# Side-chain swaps in a minibinder directed at a β-strand of bacterial cytosine deaminase

An exposed β-strand poses a problem of specificity. Its backbone offers hydrogen bonds that almost any extended chain could satisfy, so recognition must also draw on the surrounding side chains, many of them polar and already well solvated by water. The site examined here, on bacterial cytosine deaminase, comprised such a strand with neighbouring helices and loops. All structures and binding outcomes described below were computed rather than measured.

Target sequence: MSGTLSDQHLLAEALEEARKGVASGGMPFGAVLVIGDRIVSRGHNRQIQDGDFLAHAEMTCLGAFLKSHPGPLKGDVVLAATEAPCPMCAGAAIVAGVSRIVIGETHHYSGAHDWLQTQEVELAVYQDPACIDLVTEFRRDHADRWNRFSAG

Starting binder sequence: MSRTVIYDPNGKPSAVEIRDPDVGAVVINMPETPISLEELIKRAEEEFAKKRREYERRKHLGER

Co-folded model of the target and the binder:
């Protein structure tokens, strides 16, 4: 059993970021970065809000922290994301020094899972119902945005 | 080398996979009578260690 922050807690925090993104007119993806037992950064997809096609949740989350903490990061560094990371975000996580990735769901998108399995990284793959449901609801209610901005 | 823990929709561990590009992969499923995640990981690591030893034996012989 890990310390005071469970994977489920991390996914809930990432999901809250995803909901903030949707509420501001964006895509339903969120992420948190953990070093030790502390969440040190959070982020959500900002492709629409910022006009930045590369602003995936993981990129926003990692980028915010790395601006003041130049990498590579060392030790037990966890990235938790509501959806499986795409190839861009998976690569960024590895380059940044992330040692463990917690994935909320792969139902809608399996991401760069196969490539990540060739890397020195630990994966925790969930099918968290809240993470799945957010995307299911988003795809129903905002199909045009999904078709334009999803799947990296 | 990568270690993946796969969870079911209820958040319970259902399998552990250990994969290496050269050695290959092992997958250990949670048995019908559940064991701890720590024990499941230990079983996967033991099976992977056997697979690694066989890979290294073949590699050594093949280098001759």
């Amino acid at each position: 059993m890990s310390g005071t922050l469970s994977d489920q807690h991390l996914l809930a925090e990432a999901l809250e970021e995803a909901r903030k993104g949707v509420a501001s007119g964006g895509m339903p993806f969120g992420a948190v970065l953990v070093i030790g037992d502390r969440i040190v950064s959070r982020g959500h997809n900002r492709q629409i809000q910022d006009g930045d096609f590369l602003a995936h949740a993981e990129m926003t989350c990692l980028g915010a922290f790395l601006k003041s903490h130049p990498g590579p990061l060392k030790g037990d560094v966890v990235l938790a994301a509501t959806e499986a990371p795409c190839p861009m975000c998976a690569g960024a996580a590895i380059v940044a020094g992330v040692s463990r990735i917690v994935i909320g769901e792969t139902h809608h998108y399996s991401g760069a899972h196969d490539w990540l399995q060739t890397q020195e990284v630990e994966l925790a793959v969930y099918q968290d119902p809240a993470c799945i449901d957010l995307v299911t609801e988003f795809r129903r209610d905002h199909a045009d945005r999904w078709n334009r901005f999803s799947a990296g | 080398m990568s270690r993946t823990v796969i969870y079911d929709p209820n958040g319970k561990p259902s399998a552990v996979e250990i994969r290496d590009p050269d050695v290959g992969a092992v997958v250990i499923n949670m048995p019908e009578t559940p064991i701890s995640l720590e024990e499941l990981i230990k079983r996967a690591e033991e099976e992977f260690a056997k697979k690694r030893r066989e890979y290294e034996r073949r590699k050594h012989l093949g280098e001759r």

In the starting model, the binder's first strand paired with the backbone of target Leu123 and Val125, while its second strand reached target Gln117 on a helix. Each design carried one swap in the parent sequence, meaning the best sequence up to that point.

## The paired strand and the adjacent helix

The V5L swap altered binder Val5, whose backbone was hydrogen-bonded to target Leu123 and Val125. In terms of predicted binding, it was an improvement over the starting sequence. Leucine preserved the pairing and also rested against target Glu122, probably because its longer side chain could reach the glutamate's aliphatic stem. Leu5 was carried forward.

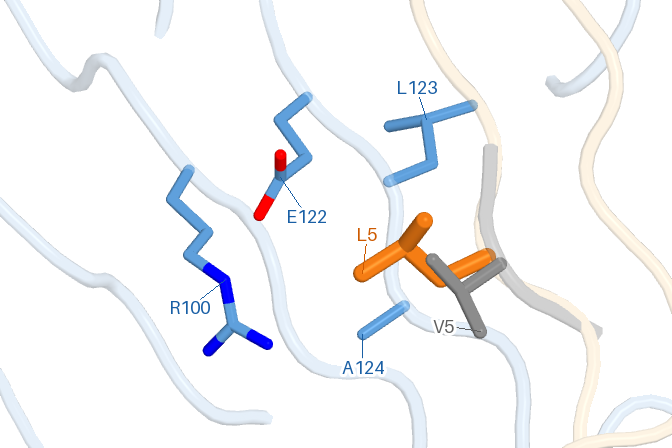
The V5L swap, with the old side chain in gray, the new one in orange, and target Arg100, Glu122, Leu123 and Ala124 in blue. Throughout, dashed lines are the polar contacts of just the one model drawn; the discussion ignores those that don't recur across predictions.

On the binder's second strand, R19S shortened an arginine that lay against target Gln117. With this swap, the design was predicted to bind as before, and the parent sequence was retained. Serine hydrogen-bonded to the Gln117 backbone, while binder Ser2 moved its hydrogen bond from that backbone to the backbone of target Val121. The new polar contact may have offset the lost packing.

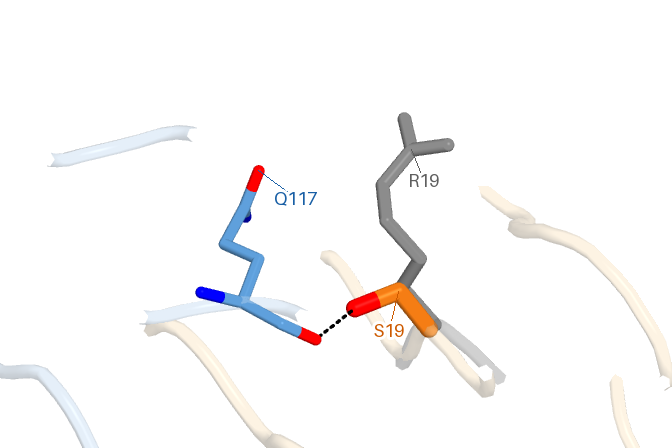
The R19S swap beside target Gln117.

E17P replaced binder Glu17, a second-strand residue hydrogen-bonded to target Gln117. It yielded a binder expected to grip the target far less firmly than the parent sequence. No reliable binding geometry emerged. Proline lacks an amide hydrogen and restricts the backbone, so it may have distorted the strand as well as removing the carboxylate.

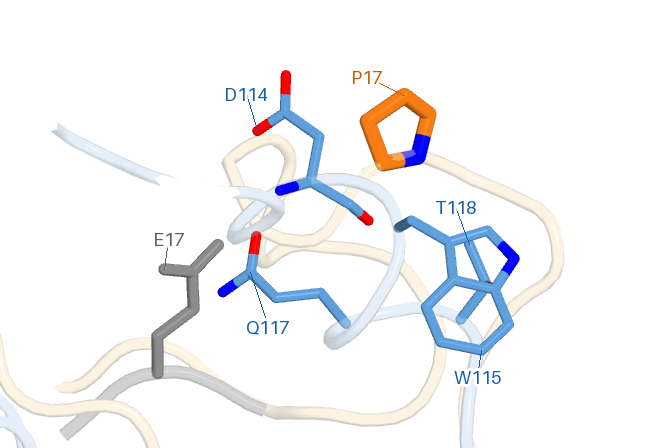
The E17P variant laid onto the earlier design's pose, with target Asp114, Trp115, Gln117 and Thr118.

## The salt bridge to target Glu122

R3K changed binder Arg3, which formed a salt bridge with target Glu122 and paired with the backbone of target Leu123. For predicted binding, this was a large step backward, and the binder could not be placed with confidence. Lysine kept the positive charge, which suggested that arginine's longer reach or its flat, hydrogen-bonding guanidinium group also mattered.

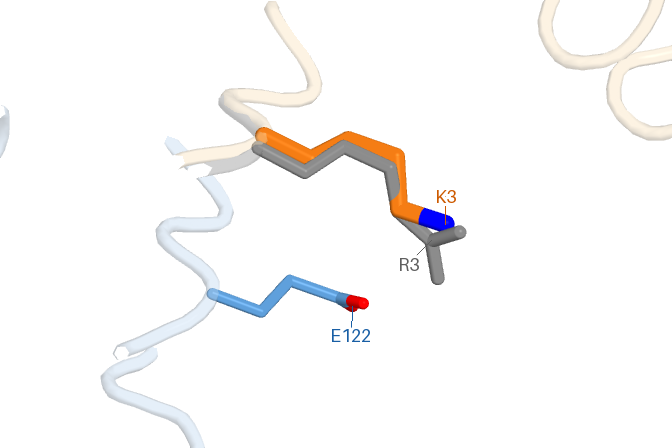
The R3K swap near target Glu122.

R3H put an imidazole ring in place of the same salt-bridging arginine. The binder was now predicted to engage the target much less readily. Its position on the target was uncertain, but histidine, being shorter and mostly neutral, would plausibly be a poor partner for target Glu122.

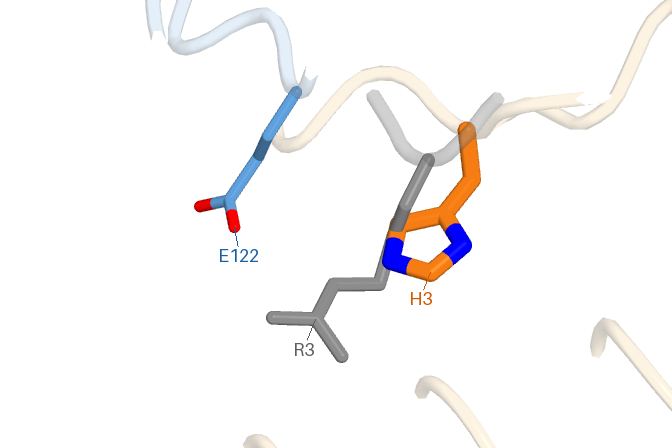
The R3H swap with target Glu122.

R3I exchanged that arginine, the partner of target Glu122, for a branched hydrocarbon. The modelled grip was far weaker than that of the parent sequence, and no dependable complex was obtained. Isoleucine favors strands, but this apparently could not compensate for losing the charged contact.

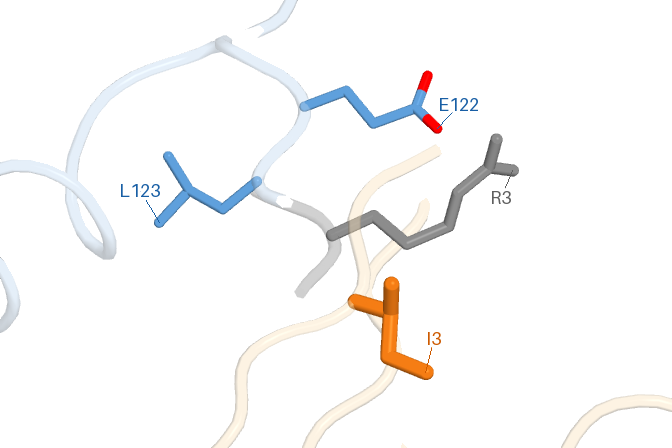
The R3I swap alongside target Glu122 and Leu123.

## Side chains along and beside the strand pair

T4V replaced the hydroxyl of binder Thr4 with a methyl group. This first-strand threonine had hydrogen-bonded to target Gln117 while nestling against target Leu123. In computed binding, the swap was a major setback, and the interface was left poorly defined. Because valine nearly matches threonine in shape, loss of the hydroxyl was the likely cause.

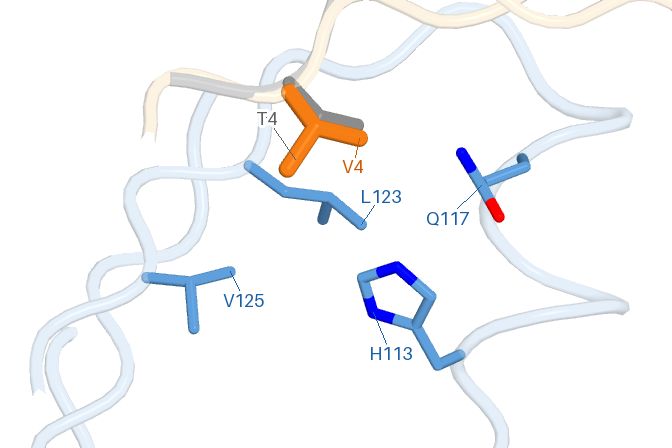
The T4V swap among target His113, Gln117, Leu123 and Val125.

L5F introduced an aromatic ring at binder Leu5, which leaned on target Glu122. The resulting design was predicted to bind about as readily as the parent sequence, so leucine stayed. Phenylalanine maintained both that contact and the backbone pairing, suggesting that extra bulk was tolerated but added little.

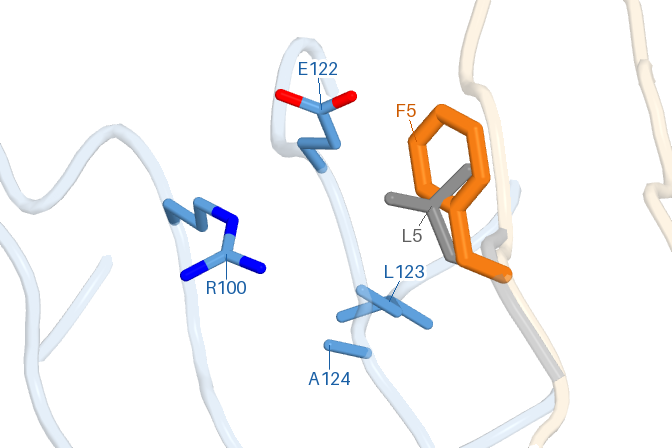
The L5F swap with target Arg100, Glu122, Leu123 and Ala124.

R19G removed the side chain with which binder Arg19 rested on target Gln117. This gave a binder expected to hold the target less firmly. Glycine only grazed Gln117 and, unlike serine, supplied no substitute hydrogen bond. Its flexibility may also have loosened the second strand.

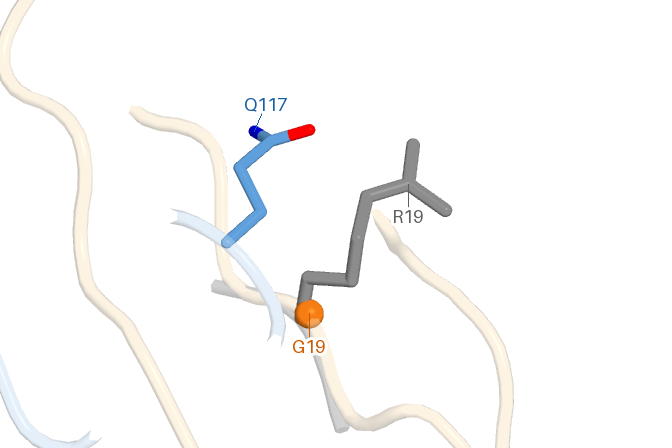
The R19G swap next to target Gln117.

Y7M altered binder Tyr7, a first-strand residue that lay across target Ala124, Val125 and Tyr126 and paired with the Val125 backbone. In terms of predicted binding, it fell far behind the parent sequence. No trustworthy arrangement of the complex was found. A flexible methionine probably could not reproduce the broad, rigid surface of the ring.

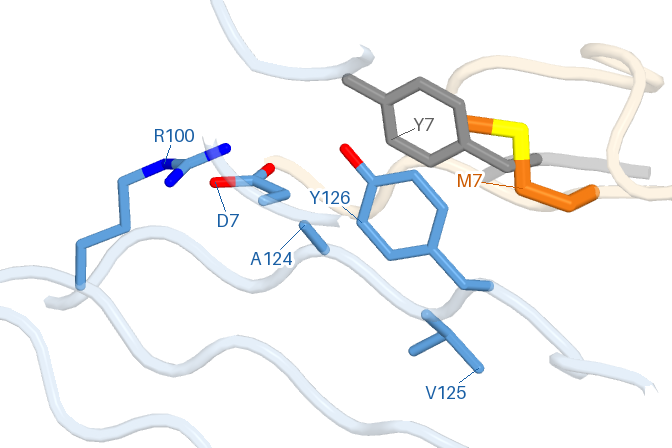
The Y7M swap with target Asp7, Arg100, Ala124, Val125 and Tyr126.

L5I moved the branch point of binder Leu5, the side chain resting on target Glu122, closer to the backbone. With this isomer, the binder was predicted to bind much less readily. Backbone pairing with target Leu123 and Val125 survived, but the Glu122 contact disappeared. Leucine and phenylalanine both made that contact, whereas valine and isoleucine did not, so β-branching seemed unsuitable here. The contacts alone did not explain the size of the loss.

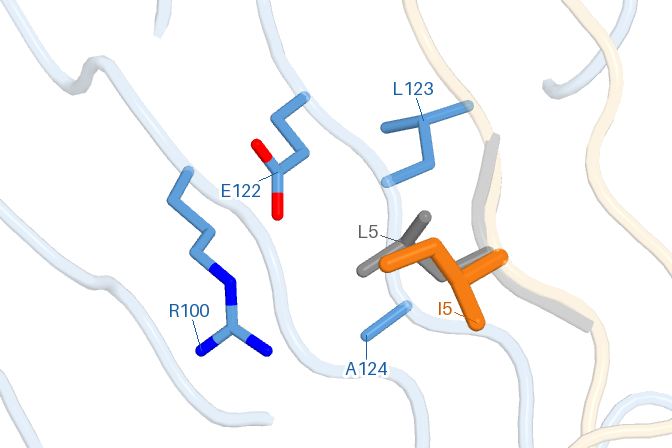
The L5I swap near target Arg100, Glu122, Leu123 and Ala124.

## The helix bearing target His113 and Gln117

I6Y enlarged binder Ile6, a first-strand residue in only marginal contact with target Val125. It yielded a binder predicted to grip more firmly than the parent sequence. Tyrosine packed against target His113 and Val125 and formed a hydrogen bond with His113. Its long ring and polar tip appeared to suit a spot bordered by a nonpolar strand residue and a polar helix residue. Tyr6 joined Leu5 in the parent sequence.

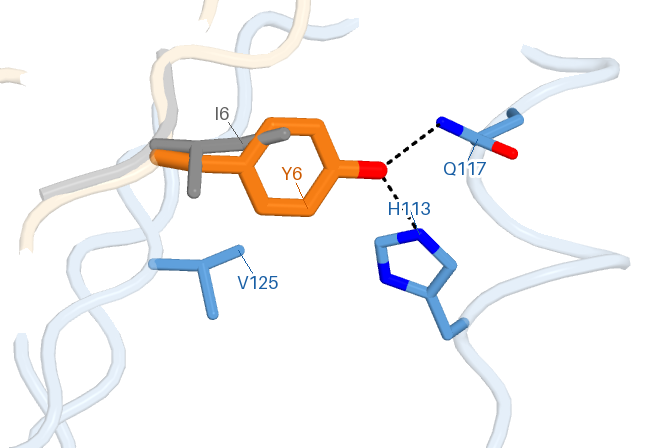
The I6Y swap among target His113, Gln117 and Val125.

E17R reversed the charge of binder Glu17, a hydrogen-bonding partner of target Gln117. For modelled binding, this was a large step backward. Arginine still hydrogen-bonded to Gln117, so the contacts did not account for the result. One possibility was repulsion from binder Arg19, on the same face of the strand.

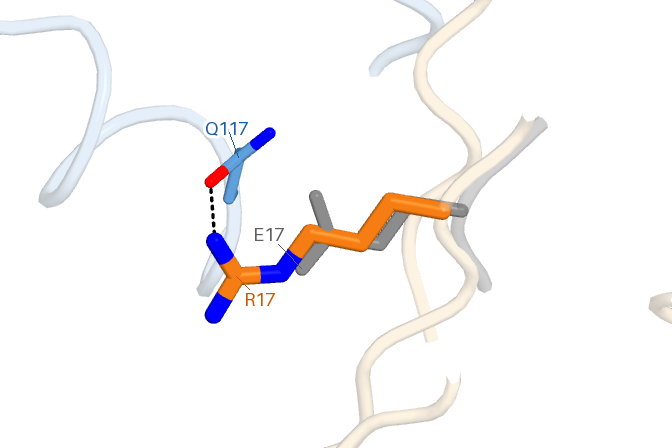
The E17R swap beside target Gln117.

E17L instead replaced the glutamate bonded to target Gln117 with a nonpolar side chain. The design was then expected to bind less readily. Leucine scarcely reached Gln117, and its inability to hydrogen-bond with the amide may have contributed to the loss.

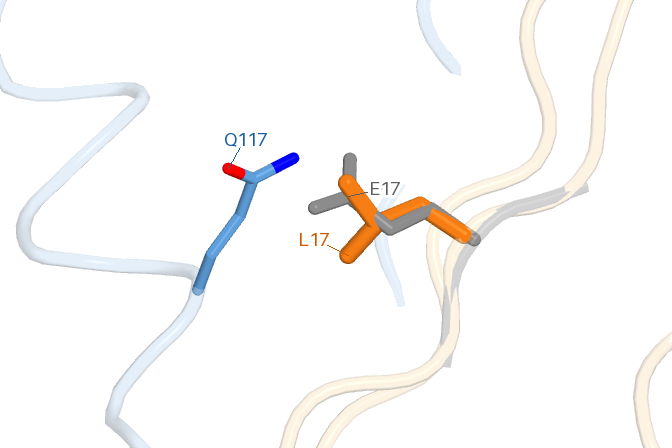
The E17L swap with target Gln117.

E17H offered target Gln117 an imidazole in place of the same binder carboxylate. The predicted grip was less firm than that of the parent sequence, although histidine retained a hydrogen bond to Gln117. Together with the arginine result, this implied that a hydrogen bond alone was insufficient and that glutamate's charge or geometry also counted.

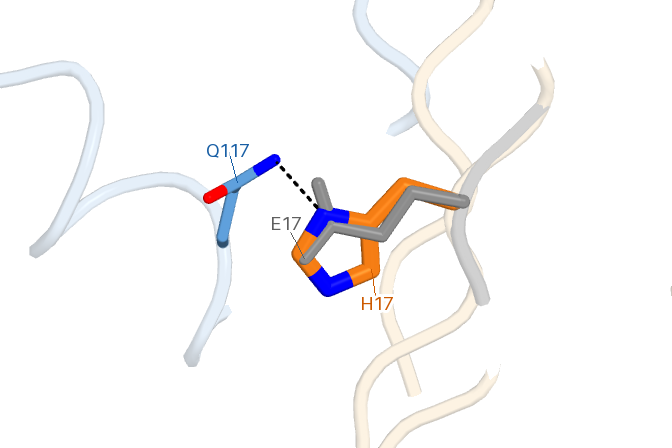
The E17H swap near target Gln117.

## The binder's first strand and the following loop

R3G deleted the side chain that linked binder Arg3 to target Glu122. In predicted binding, it was a severe setback, with no well-defined complex. Glycine could form no salt bridge and probably made the strand more flexible. Like the lysine, histidine and isoleucine designs, it pointed to a specific preference for arginine.

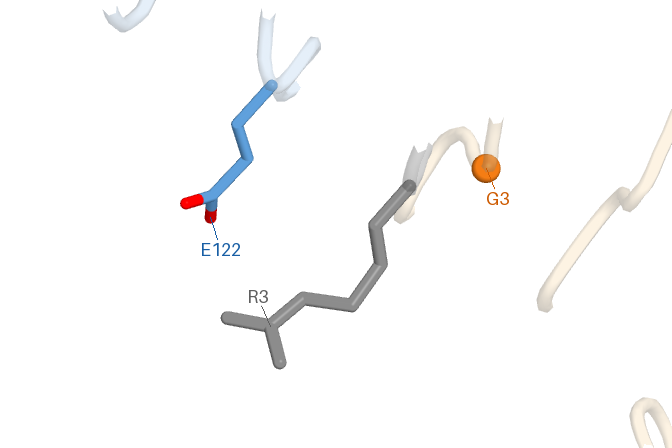
The R3G swap alongside target Glu122.

G11S added a small side chain at binder Gly11, a loop residue that just brushed target Gln8. The binder was now predicted to bind far less readily, and its placement was unreliable. So slight a contact could hardly explain this. The loop may have needed backbone angles that glycine adopts more easily than serine.

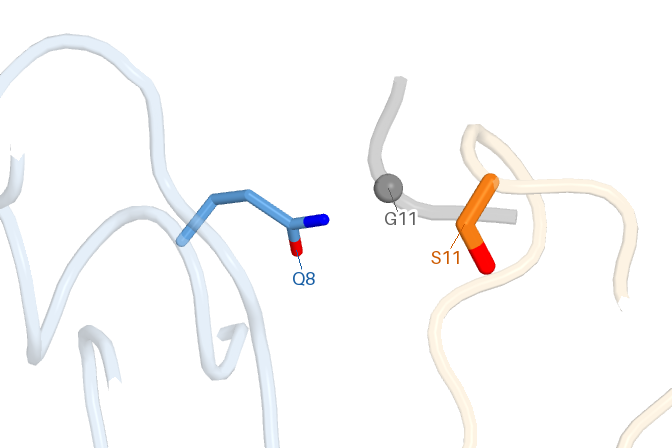
The G11S variant laid onto the earlier design's pose, with target Gln8.

T4N substituted an amide for the side chain of binder Thr4, which touched target Gln117 and Leu123. It produced a binder expected to hold the target far less firmly, and no credible binding mode emerged. Valine had kept the shape without the polarity, whereas asparagine kept polarity without the shape, so the position appeared to need both.

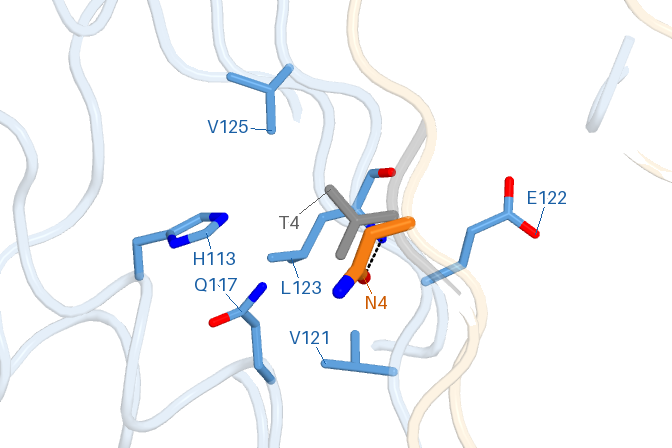
The T4N swap with target His113, Gln117, Val121, Glu122, Leu123 and Val125.

## The interface as a whole

The best design combined V5L and I6Y. It was predicted to bind far better than the starting sequence, and its interface was modelled with confidence.

Final binder sequence: MSRTLYYDPNGKPSAVEIRDPDVGAVVINMPETPISLEELIKRAEEEFAKKRREYERRKHLGER

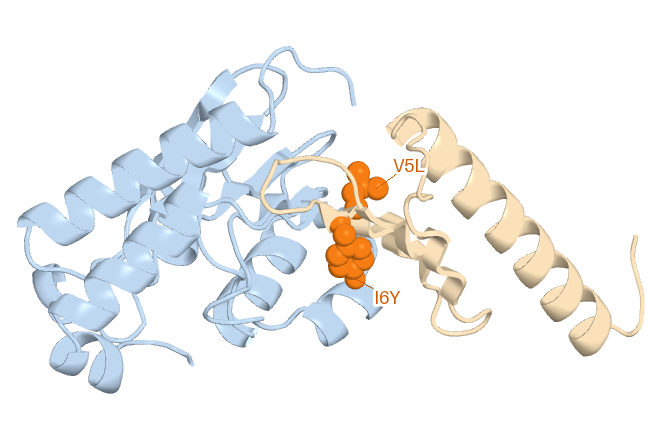
The whole final complex, with the target in pale blue, the binder in pale orange, and the side chains changed by V5L and I6Y as orange spheres.

The predictions favored a binder strand paired with target Leu123 and Val125 and carrying closely matched side chains. These were arginine at position 3 for the salt bridge to target Glu122, and threonine at position 4 to engage both target Gln117 and Leu123. Position 5 was best served by leucine or phenylalanine against target Glu122. Tyrosine was preferred at position 6, spanning target His113 and Val125, and at position 7, covering target Ala124 and Tyr126.

Elsewhere in the binder, the predictions favored glycine at loop position 11 and glutamate at position 17, facing target Gln117, while position 19 accepted arginine or serine. They disfavored β-branching at position 5, proline or glycine at the strand positions tested, and a positive charge at position 17. They also warned against seemingly conservative swaps such as R3K, T4V and L5I, since matching only charge, shape or size did not preserve predicted binding.